# Minibinder substitutions against a Brix domain-containing protein

The target is a Brix domain-containing protein from Candidatus Hydrothermarchaeota archaeon.

Target sequence: MIVTTSRKPSQRTRSFCKRFARYIGAEYITRGKLSMKEILDMNSRIIYVTEFKGNPGRITIFDKGKEVLKINIKGVSLEYDKRKGYNRNRR

Starting binder sequence: MSIKEEFIKKPRDVKDAIKDIINFFSELFKDIKDEKEDEKILDFEFIFKDGSTAYIDGYAKDGKLKLNFEIEKVSPEIAEELKELAQ

Predicted starting complex, target first:
Amino acid sequence: MIVTTSRKPSQRTRSFCKRFARYIGAEYITRGKLSMKEILDMNSRIIYVTEFKGNPGRITIFDKGKEVLKINIKGVSLEYDKRKGYNRNRR
Amino acid sequence: MSIKEEFIKKPRDVKDAIKDIINFFSELFKDIKDEKEDEKILDFEFIFKDGSTAYIDGYAKDGKLKLNFEIEKVSPEIAEELKELAQ
């Protein structure tokens, strides 16, 4: 099982993905120039994180090349969210 | 990595993936202080392959993360899986 990101991820997104990968015992893979086809061929389970305004905004789970779950992060009171802004909740 | 690989690389289905995500966020908030009592700290929208949607809200209560699931818009099969996680 691997965890990866959209291209050119923010530091917040990279930190989130590395922590999540470590927690679940998955491998974090730097996105770099890999295509989605290459990523989906790397493992039977892919956890793909995309951004919203420089933060992790969506987690998409692929199983055997097929999307099985999409998770929209609408609001999280994490350490960095608490410091960044009380207005993040508007979305 | 070898023995762990056999046990943790085998999530069988979407339920296991949801469990991993919920457990990860629960671990992030396990040190919630009592002063955050009843504060909403998570707000997630889960969209399943069949287009059904579940909402998961997390609240601090009694020094723990309590989850509230809105599952009225999901299939019966998914609803049963989510009920197991809510316990």

Every verdict on binding here traces back to a prediction, and the structures, like the outcomes, are computed rather than measured.

## 1. Mutant P11A/N23K/I47E/V74I

P11A/N23K/I47E/V74I comes out behind the starting sequence in the prediction. In the starting binder, Asn23 on helix 2 rests against target Tyr23, while Ile47 on strand 1 lies against target Lys70 and pairs with its backbone. The binder's loop residues Pro11 and Val74 have no steady target contact. The mutant cannot be placed reliably on the target, so its contacts are unknown and no single substitution can be blamed. The starting design remains the parent sequence.

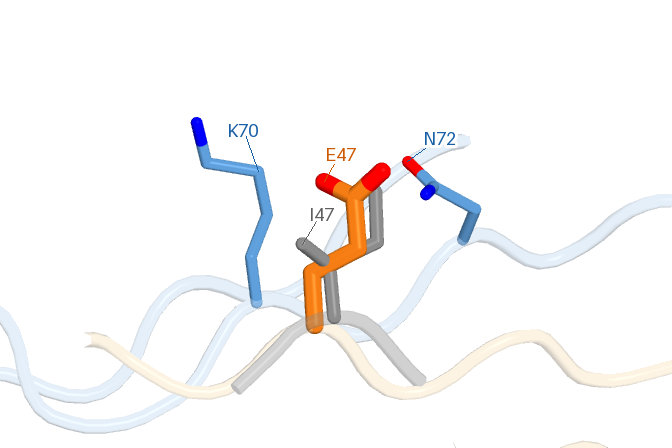
I47E beside target Lys70 and Asn72, with the old side chain gray, the new one orange and the target's residues blue. These views use one predicted model apiece and draw its polar contacts as dashes; the text counts only contacts that most of the models share.

## 2. Mutant F29I

With F29I, the prediction is about level with the parent sequence. Binder Phe29, on helix 2, leans on target Leu78, whereas the smaller Ile29 only grazes target Ser77. The aromatic ring's contact therefore seems dispensable. The parent sequence is unchanged.

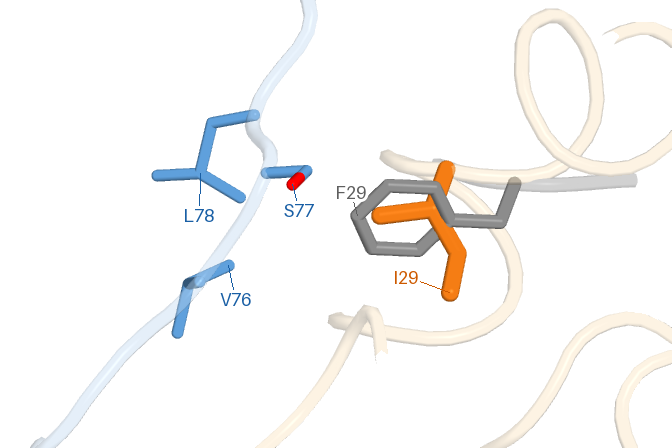
F29I with target Val76, Ser77 and Leu78.

## 3. Mutant I41R/F44Q

The prediction puts I41R/F44Q far behind, and it is dropped. Both positions lie on binder strand 1, where Ile41 contacts target Ser77 and hydrogen-bonds to its backbone, and Phe44 sits against target Ile73. The mutant has no dependable binding arrangement. Replacing hydrophobic side chains with a charged and a polar one plausibly undermines the strand's fit, though their effects cannot be separated.

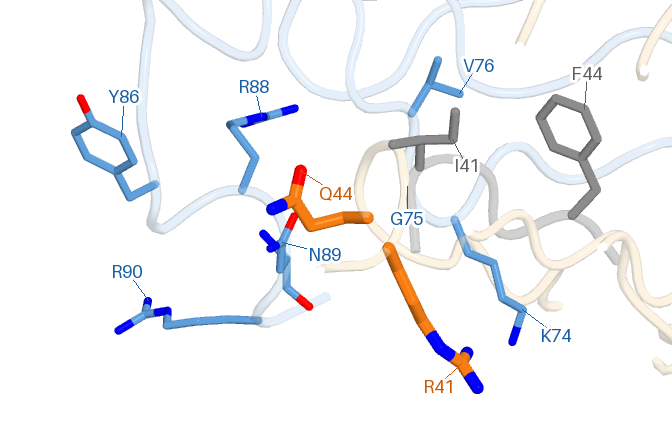
I41R/F44Q laid onto the earlier design's pose, with target residues including Lys74, Gly75, Val76 and Tyr86.

## 4. Mutant F69Y

F69Y comes out ahead in the prediction and becomes the parent sequence. Neither Phe69 nor Tyr69, on binder strand 3, keeps a steady contact with the target. Elsewhere, binder Phe25 gains contact with target Ile73, binder Ile41 and Asp43 lose backbone hydrogen bonds to target Ser77 and Gly75, and binder Glu45 no longer lies against target Lys74. These changes do not readily explain the gain; the added hydroxyl may act through the binder's own fold.

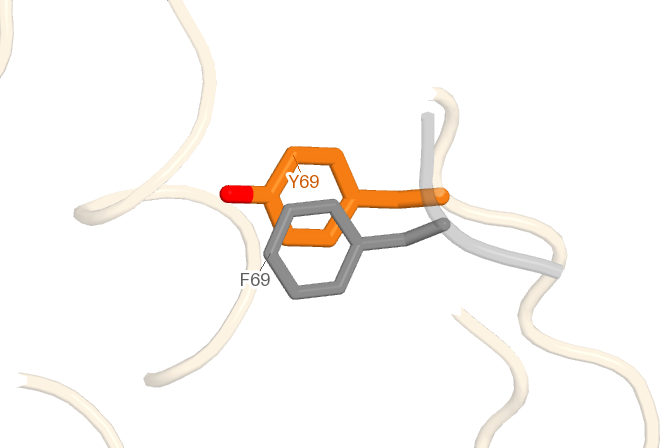
F69Y, with no target residue close enough to be drawn.

## 5. Mutant A17D

A17D moves the design ahead in the prediction and is carried forward. Ala17, on binder helix 2, scarcely reaches target Ile61. Asp17 fits against that residue and forms a salt bridge with target Arg45. Binder Arg12 also settles against target Met1 and Arg45, bringing like charges close together. The carboxylate probably helps by pairing with the target's arginine, and may also ease that repulsion.

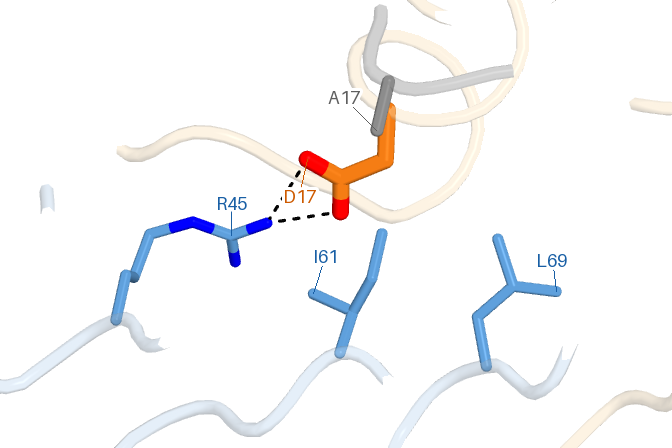
A17D with target Arg45, Ile61 and Leu69.

## 6. Mutant D31A/F48D

D31A/F48D comes out roughly even with the parent sequence in the prediction and is not kept. On binder helix 2, Ala31 loses the faint contact of Asp31 with target Tyr80. On strand 1, Phe48 rests on target Leu69, while Asp48 only skims target Val68 and Leu69.

Meanwhile, binder Lys36 gains a hydrogen bond to target Ser77, and the backbone bonds from binder Ile41 and Asp43 to target Ser77 and Gly75 return. These may offset the lost packing, or the ring at the strand's end may simply contribute little.

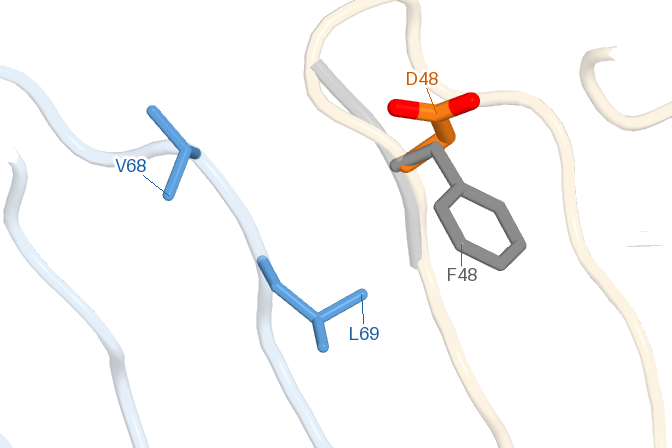
F48D beside target Val68 and Leu69.

## 7. Mutant I41T/K49L

I41T/K49L falls behind in the prediction, so the parent sequence stands. Binder Ile41 lightly brushes target Gly75 through Ser77, whereas Thr41 meets target Tyr86. In the loop after strand 1, Leu49 contacts target Lys66, replacing the marginal contacts of Lys49 with target Glu67 and Val68. The binder shifts, and its Asp57 gains a salt bridge with target Arg88. The new contacts apparently belong to a less favorable placement, which either substitution could cause.

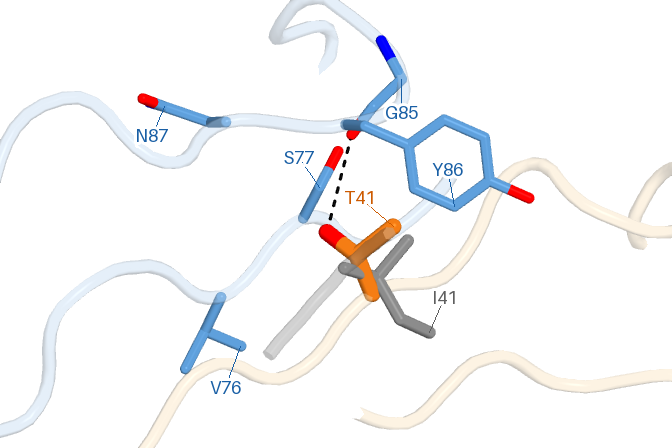
I41T with target Val76, Ser77, Gly85, Tyr86 and Asn87.

## 8. Mutant D20I/I41S/E45A/K49N

In the prediction, D20I/I41S/E45A/K49N comes out far behind and is discarded. Binder Asp20, on helix 2, touches target Phe20 and Ile24, but Ile20 keeps only the former. On strand 1, Ala45 retains backbone pairing with target Asn72 but lacks the side-chain hydrogen bond that Glu45 makes to it. Binder Ser41 gains a backbone bond to target Ser77, and binder Asn49 meets target Val68.

The whole binder moves. Its Asp31 gains a salt bridge with target Arg19, but its Arg12 leaves target Met1 and its Val14 leaves target Val68 and Leu69. The lost packing may outweigh the polar gains, although no substitution is isolated.

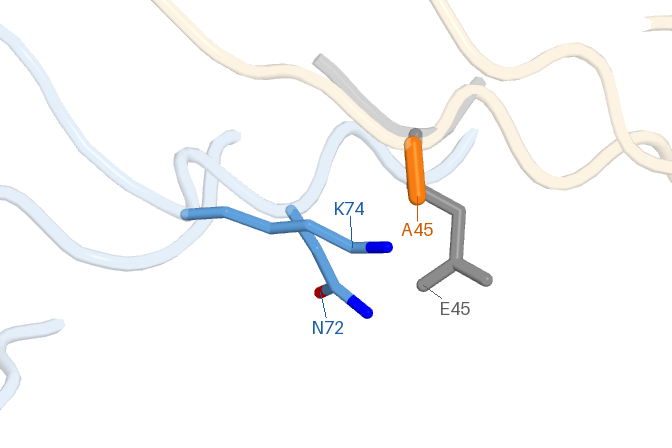
E45A beside target Asn72 and Lys74.

## 9. Mutant F24Q/I32A

F24Q/I32A lands far behind the parent sequence in the prediction and is not adopted. On binder helix 2, Phe24 nestles among target Phe16, Arg19, Phe20 and Tyr23. Gln24 still reaches the aromatic residues but loses the arginine, and Ala32 gives up the slight contact of Ile32 with target Tyr80. Binder Glu27 also parts from target Tyr23, while binder Glu39 and Lys49 gain contacts with target Asn87 and Val68, respectively.

A polar amide is a poor replacement for a phenyl ring in such an aromatic patch. F24Q is thus the likelier cause, but it is not tested alone.

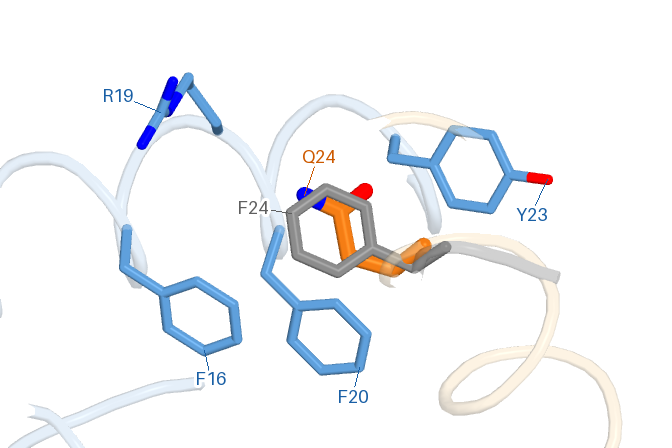
F24Q among target Phe16, Arg19, Phe20 and Tyr23.

## 10. Mutant K49A

K49A comes out neither ahead nor behind in the prediction. Binder Lys49 has only glancing contact with target Glu67 and Val68. Ala49 sits against that valine, while binder Glu27 loses contact with target Tyr23. The long, charged side chain appears unnecessary in this loop. The parent sequence is retained.

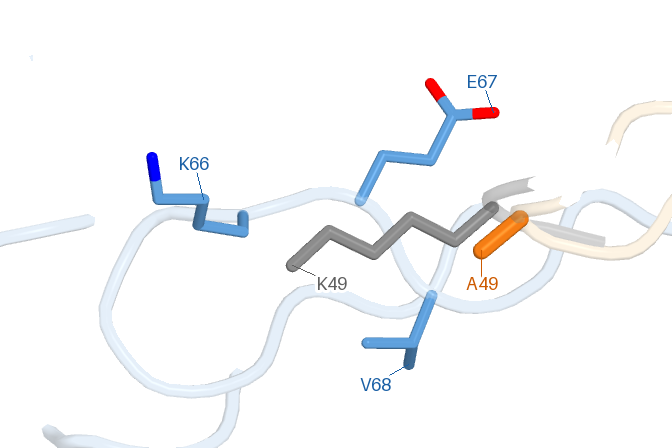
K49A with target Lys66, Glu67 and Val68.

## 11. Mutant F46Q

F46Q leaves the design behind in the prediction and is dropped. Phe46, on binder strand 1, covers target Leu69 and Ile71, whereas Gln46 hardly reaches target Val68 and Leu69.

The strand pairing also slips. Binder Asp43 trades its backbone partner, target Lys74, for target Asn72, and binder Ile41 takes over the lysine. Binder Leu42 replaces Phe44 against target Ile73. This suggests that the hydrophobic ring at position 46 helps hold the strands in register, since backbone bonds alone can form in more than one alignment.

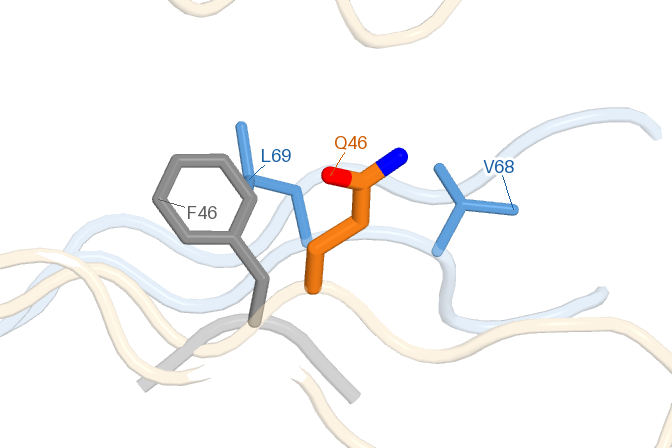
F46Q near target Val68 and Leu69, with the old binder laid onto the new pose.

## 12. Mutant I41S

On its own, I41S comes out behind in the prediction, and the parent sequence stays. Binder Ile41 and Ser41 both make only fleeting contact with target Gly75, Val76 and Ser77, so the contacts do not explain the result. One possibility is that a hydrophobic, β-branched side chain supports this end of the binder's strand better than a small polar one.

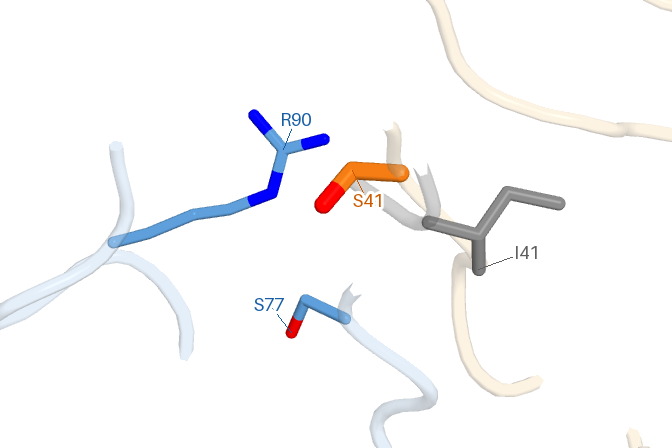
I41S near target Ser77 and Arg90, with the old binder laid onto the new pose.

## 13. Mutant D13R/L28E/I41V/F44L

The prediction places D13R/L28E/I41V/F44L ahead, and all four substitutions enter the parent sequence. On binder helix 2, Leu28 only brushes target Phe16, Arg19, Leu78 and Tyr80, whereas Glu28 forms a salt bridge with that arginine and rests against the tyrosine. On strand 1, Val41 contacts target Ser77 and pairs with its backbone, and Leu44 reaches target Ile71 as well as Ile73. Binder loop position 13 has no steady target contact before or after.

Binder Phe29 gains target Val76, and binder Asp43 regains its backbone bond to target Gly75, while binder Arg12 and Val14 lose target Met1 and Val68. Charge pairing and a better-seated strand are both plausible contributors, but the credit belongs to the set.

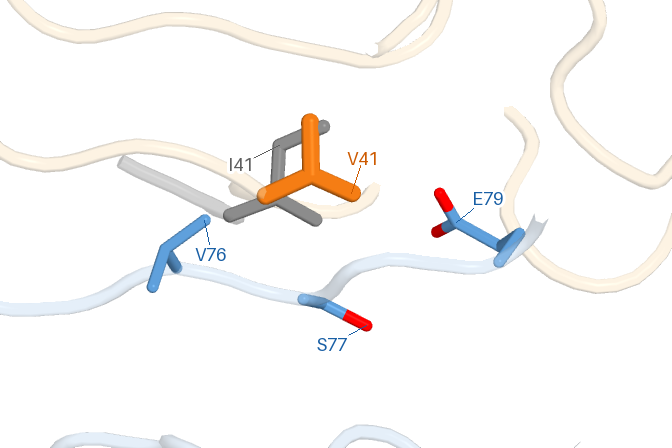
I41V with target Val76, Ser77 and Glu79.

## 14. Mutant I32V/I47L

I32V/I47L finishes about level in the prediction and is not carried forward. Binder position 32 has no steady target contact with either side chain. Binder Leu47, like Ile47, lies against target Lys70 and pairs with its backbone. These conservative exchanges seem to preserve the interface.

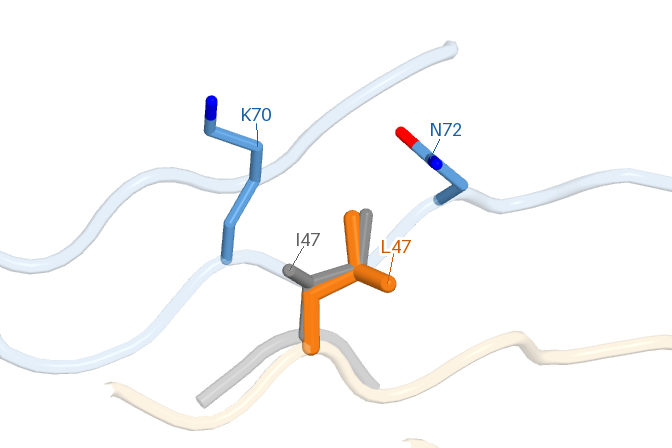
I47L beside target Lys70 and Asn72.

## 15. Mutant E39Q/E45F

For E39Q/E45F, the prediction is essentially a tie, leaving the parent sequence in place. Binder loop position 39 has no lasting target contact either way. Binder Glu45 makes a side-chain hydrogen bond to target Asn72 and a salt bridge with target Lys74. Phe45 gives up both, lying against the asparagine and keeping the backbone pairing.

Binder Phe25 gains target Ile73, binder Phe29 loses target Val76 and Leu78, and binder Val41 loses its backbone bond to target Ser77. The salt bridge appears replaceable, perhaps because new packing compensates.

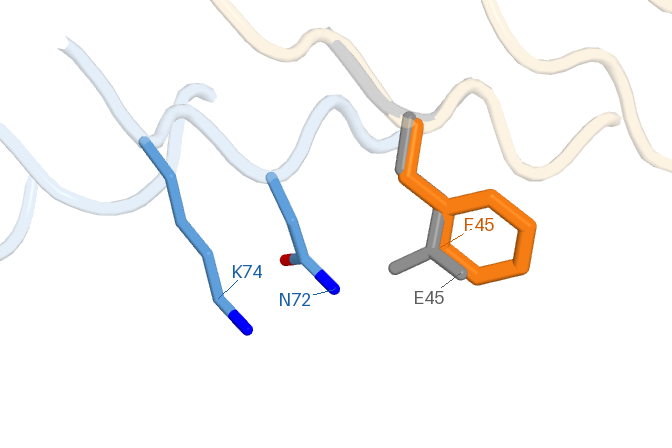
E45F beside target Asn72 and Lys74.

## 16. Mutant I47L

I47L alone comes out about even in the prediction. Binder Leu47 preserves both the backbone hydrogen bond and the packing with target Lys70. Either aliphatic shape seems able to lie along the lysine's hydrocarbon stem. The parent sequence keeps Ile47.

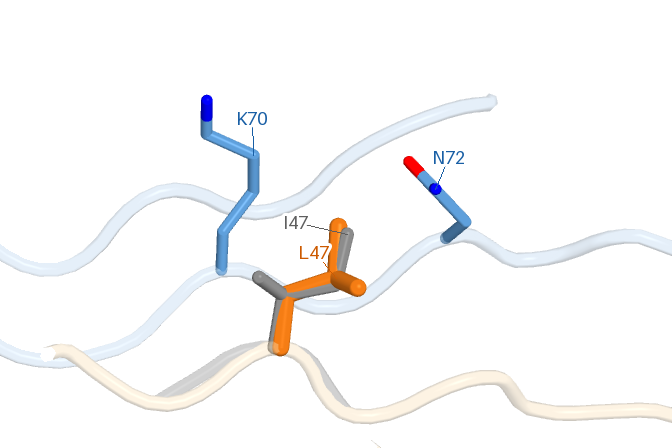
I47L with target Lys70 and Asn72.

## 17. Mutant E27Q/E45D

E27Q/E45D keeps pace with the parent sequence in the prediction and is not adopted. Binder Gln27 rests on target Tyr23 just as Glu27 does. Binder Asp45 keeps the backbone bond to target Asn72 and the salt bridge with target Lys74, but loses the side-chain bond to the asparagine. Binder Phe25 gains target Ile73, and binder Asp43 loses its backbone bond to target Gly75. Neither the charge at position 27 nor the longer reach at 45 looks essential.

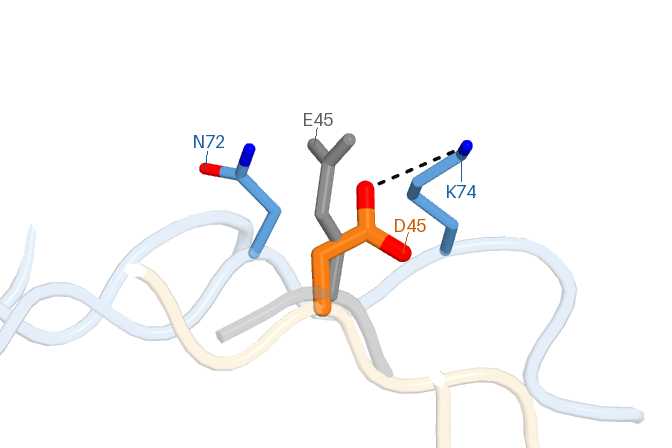
E45D beside target Asn72 and Lys74.

## 18. Mutant E27D/F29I

E27D/F29I comes out ahead in the prediction and becomes the parent sequence. The shorter binder Asp27 stays against target Tyr23 and adds a hydrogen bond to it. Binder Phe29 contacts target Val76, Ser77 and Leu78, while Ile29 merely grazes the serine. Binder Phe25 now reaches target Ile73, Val76 and Leu78, possibly using room vacated by the ring.

F29I alone is level in mutant 2, which hints at a role for Asp27. That comparison uses a different parent sequence, however, so the substitutions may act together here.

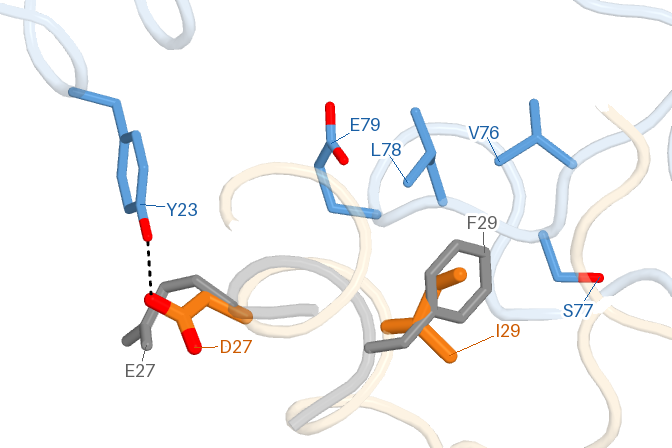
E27D/F29I with target Tyr23, Val76, Ser77, Leu78 and Glu79.

## 19. Mutant K4L/N23S/F25L/L44F

K4L/N23S/F25L/L44F drops behind in the prediction and is not kept. Binder Phe25 spans target Phe16, Ile73, Val76 and Leu78, but Leu25 retains only a faint touch on the first. Binder Ser23 adds a hydrogen bond to target Tyr23, binder Phe44 contacts target Ile71 and Ile73 as Leu44 does, and position 4 on helix 1 stays without steady contact. Binder Ile18 gains target Leu69, while binder Lys40 loses target Tyr86. Reduced hydrophobic coverage at position 25 is the most plausible cause, though it is not isolated.

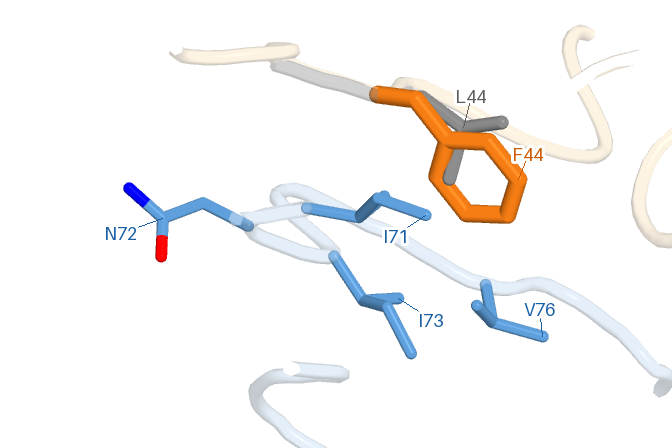
L44F with target Ile71, Asn72, Ile73 and Val76.

## The resulting design

The best design is mutant 18, which carries D13R/A17D/E27D/L28E/F29I/I41V/F44L/F69Y relative to the start. It comes out far ahead of the starting sequence in the prediction, and its interface is modelled with confidence.

Final binder sequence: MSIKEEFIKKPRRVKDDIKDIINFFSDEIKDIKDEKEDEKVLDLEFIFKDGSTAYIDGYAKDGKLKLNYEIEKVSPEIAEELKELAQ

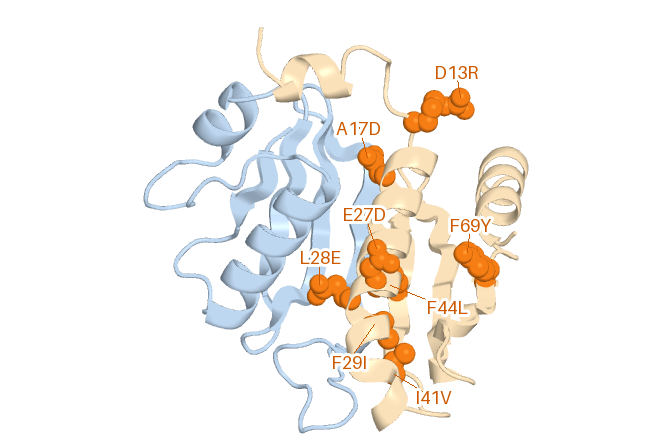
The whole final complex, with the target pale blue, the binder pale orange and side chains that differ from the start as orange spheres.

## What this target wants from a binder

The predictions favor a binder strand, positions 41 to 47, whose backbone pairs with the target from Lys70 to Ser77. Hydrophobic side chains appear to secure it: Ile or Val at binder position 41, Leu or Phe at 44 against target Ile73, and Phe at 46 against target Leu69 and Ile71.

On binder helix 2, they favor Phe24 in the patch formed by target Phe16, Phe20 and Tyr23, with binder Phe25 spanning target Phe16, Ile73, Val76 and Leu78. Acidic residues suit the rim. Binder Asp17 pairs with target Arg45 and improves the prediction by itself. Binder Glu28 and Asp27, facing target Arg19 and Tyr23, are supported only in combinations. Binder Tyr69 is also favored, without steady target contact.

Binder positions 45, 48 and 49 tolerate quite different side chains, and 47 accepts Ile or Leu. The predictions argue against polar replacements at binder positions 41 and 46. From combined substitutions, they also caution against glutamine at 24 or 44 and a smaller side chain at 25. A new salt bridge does not appear to rescue a mutant that shifts the binder's placement on the target.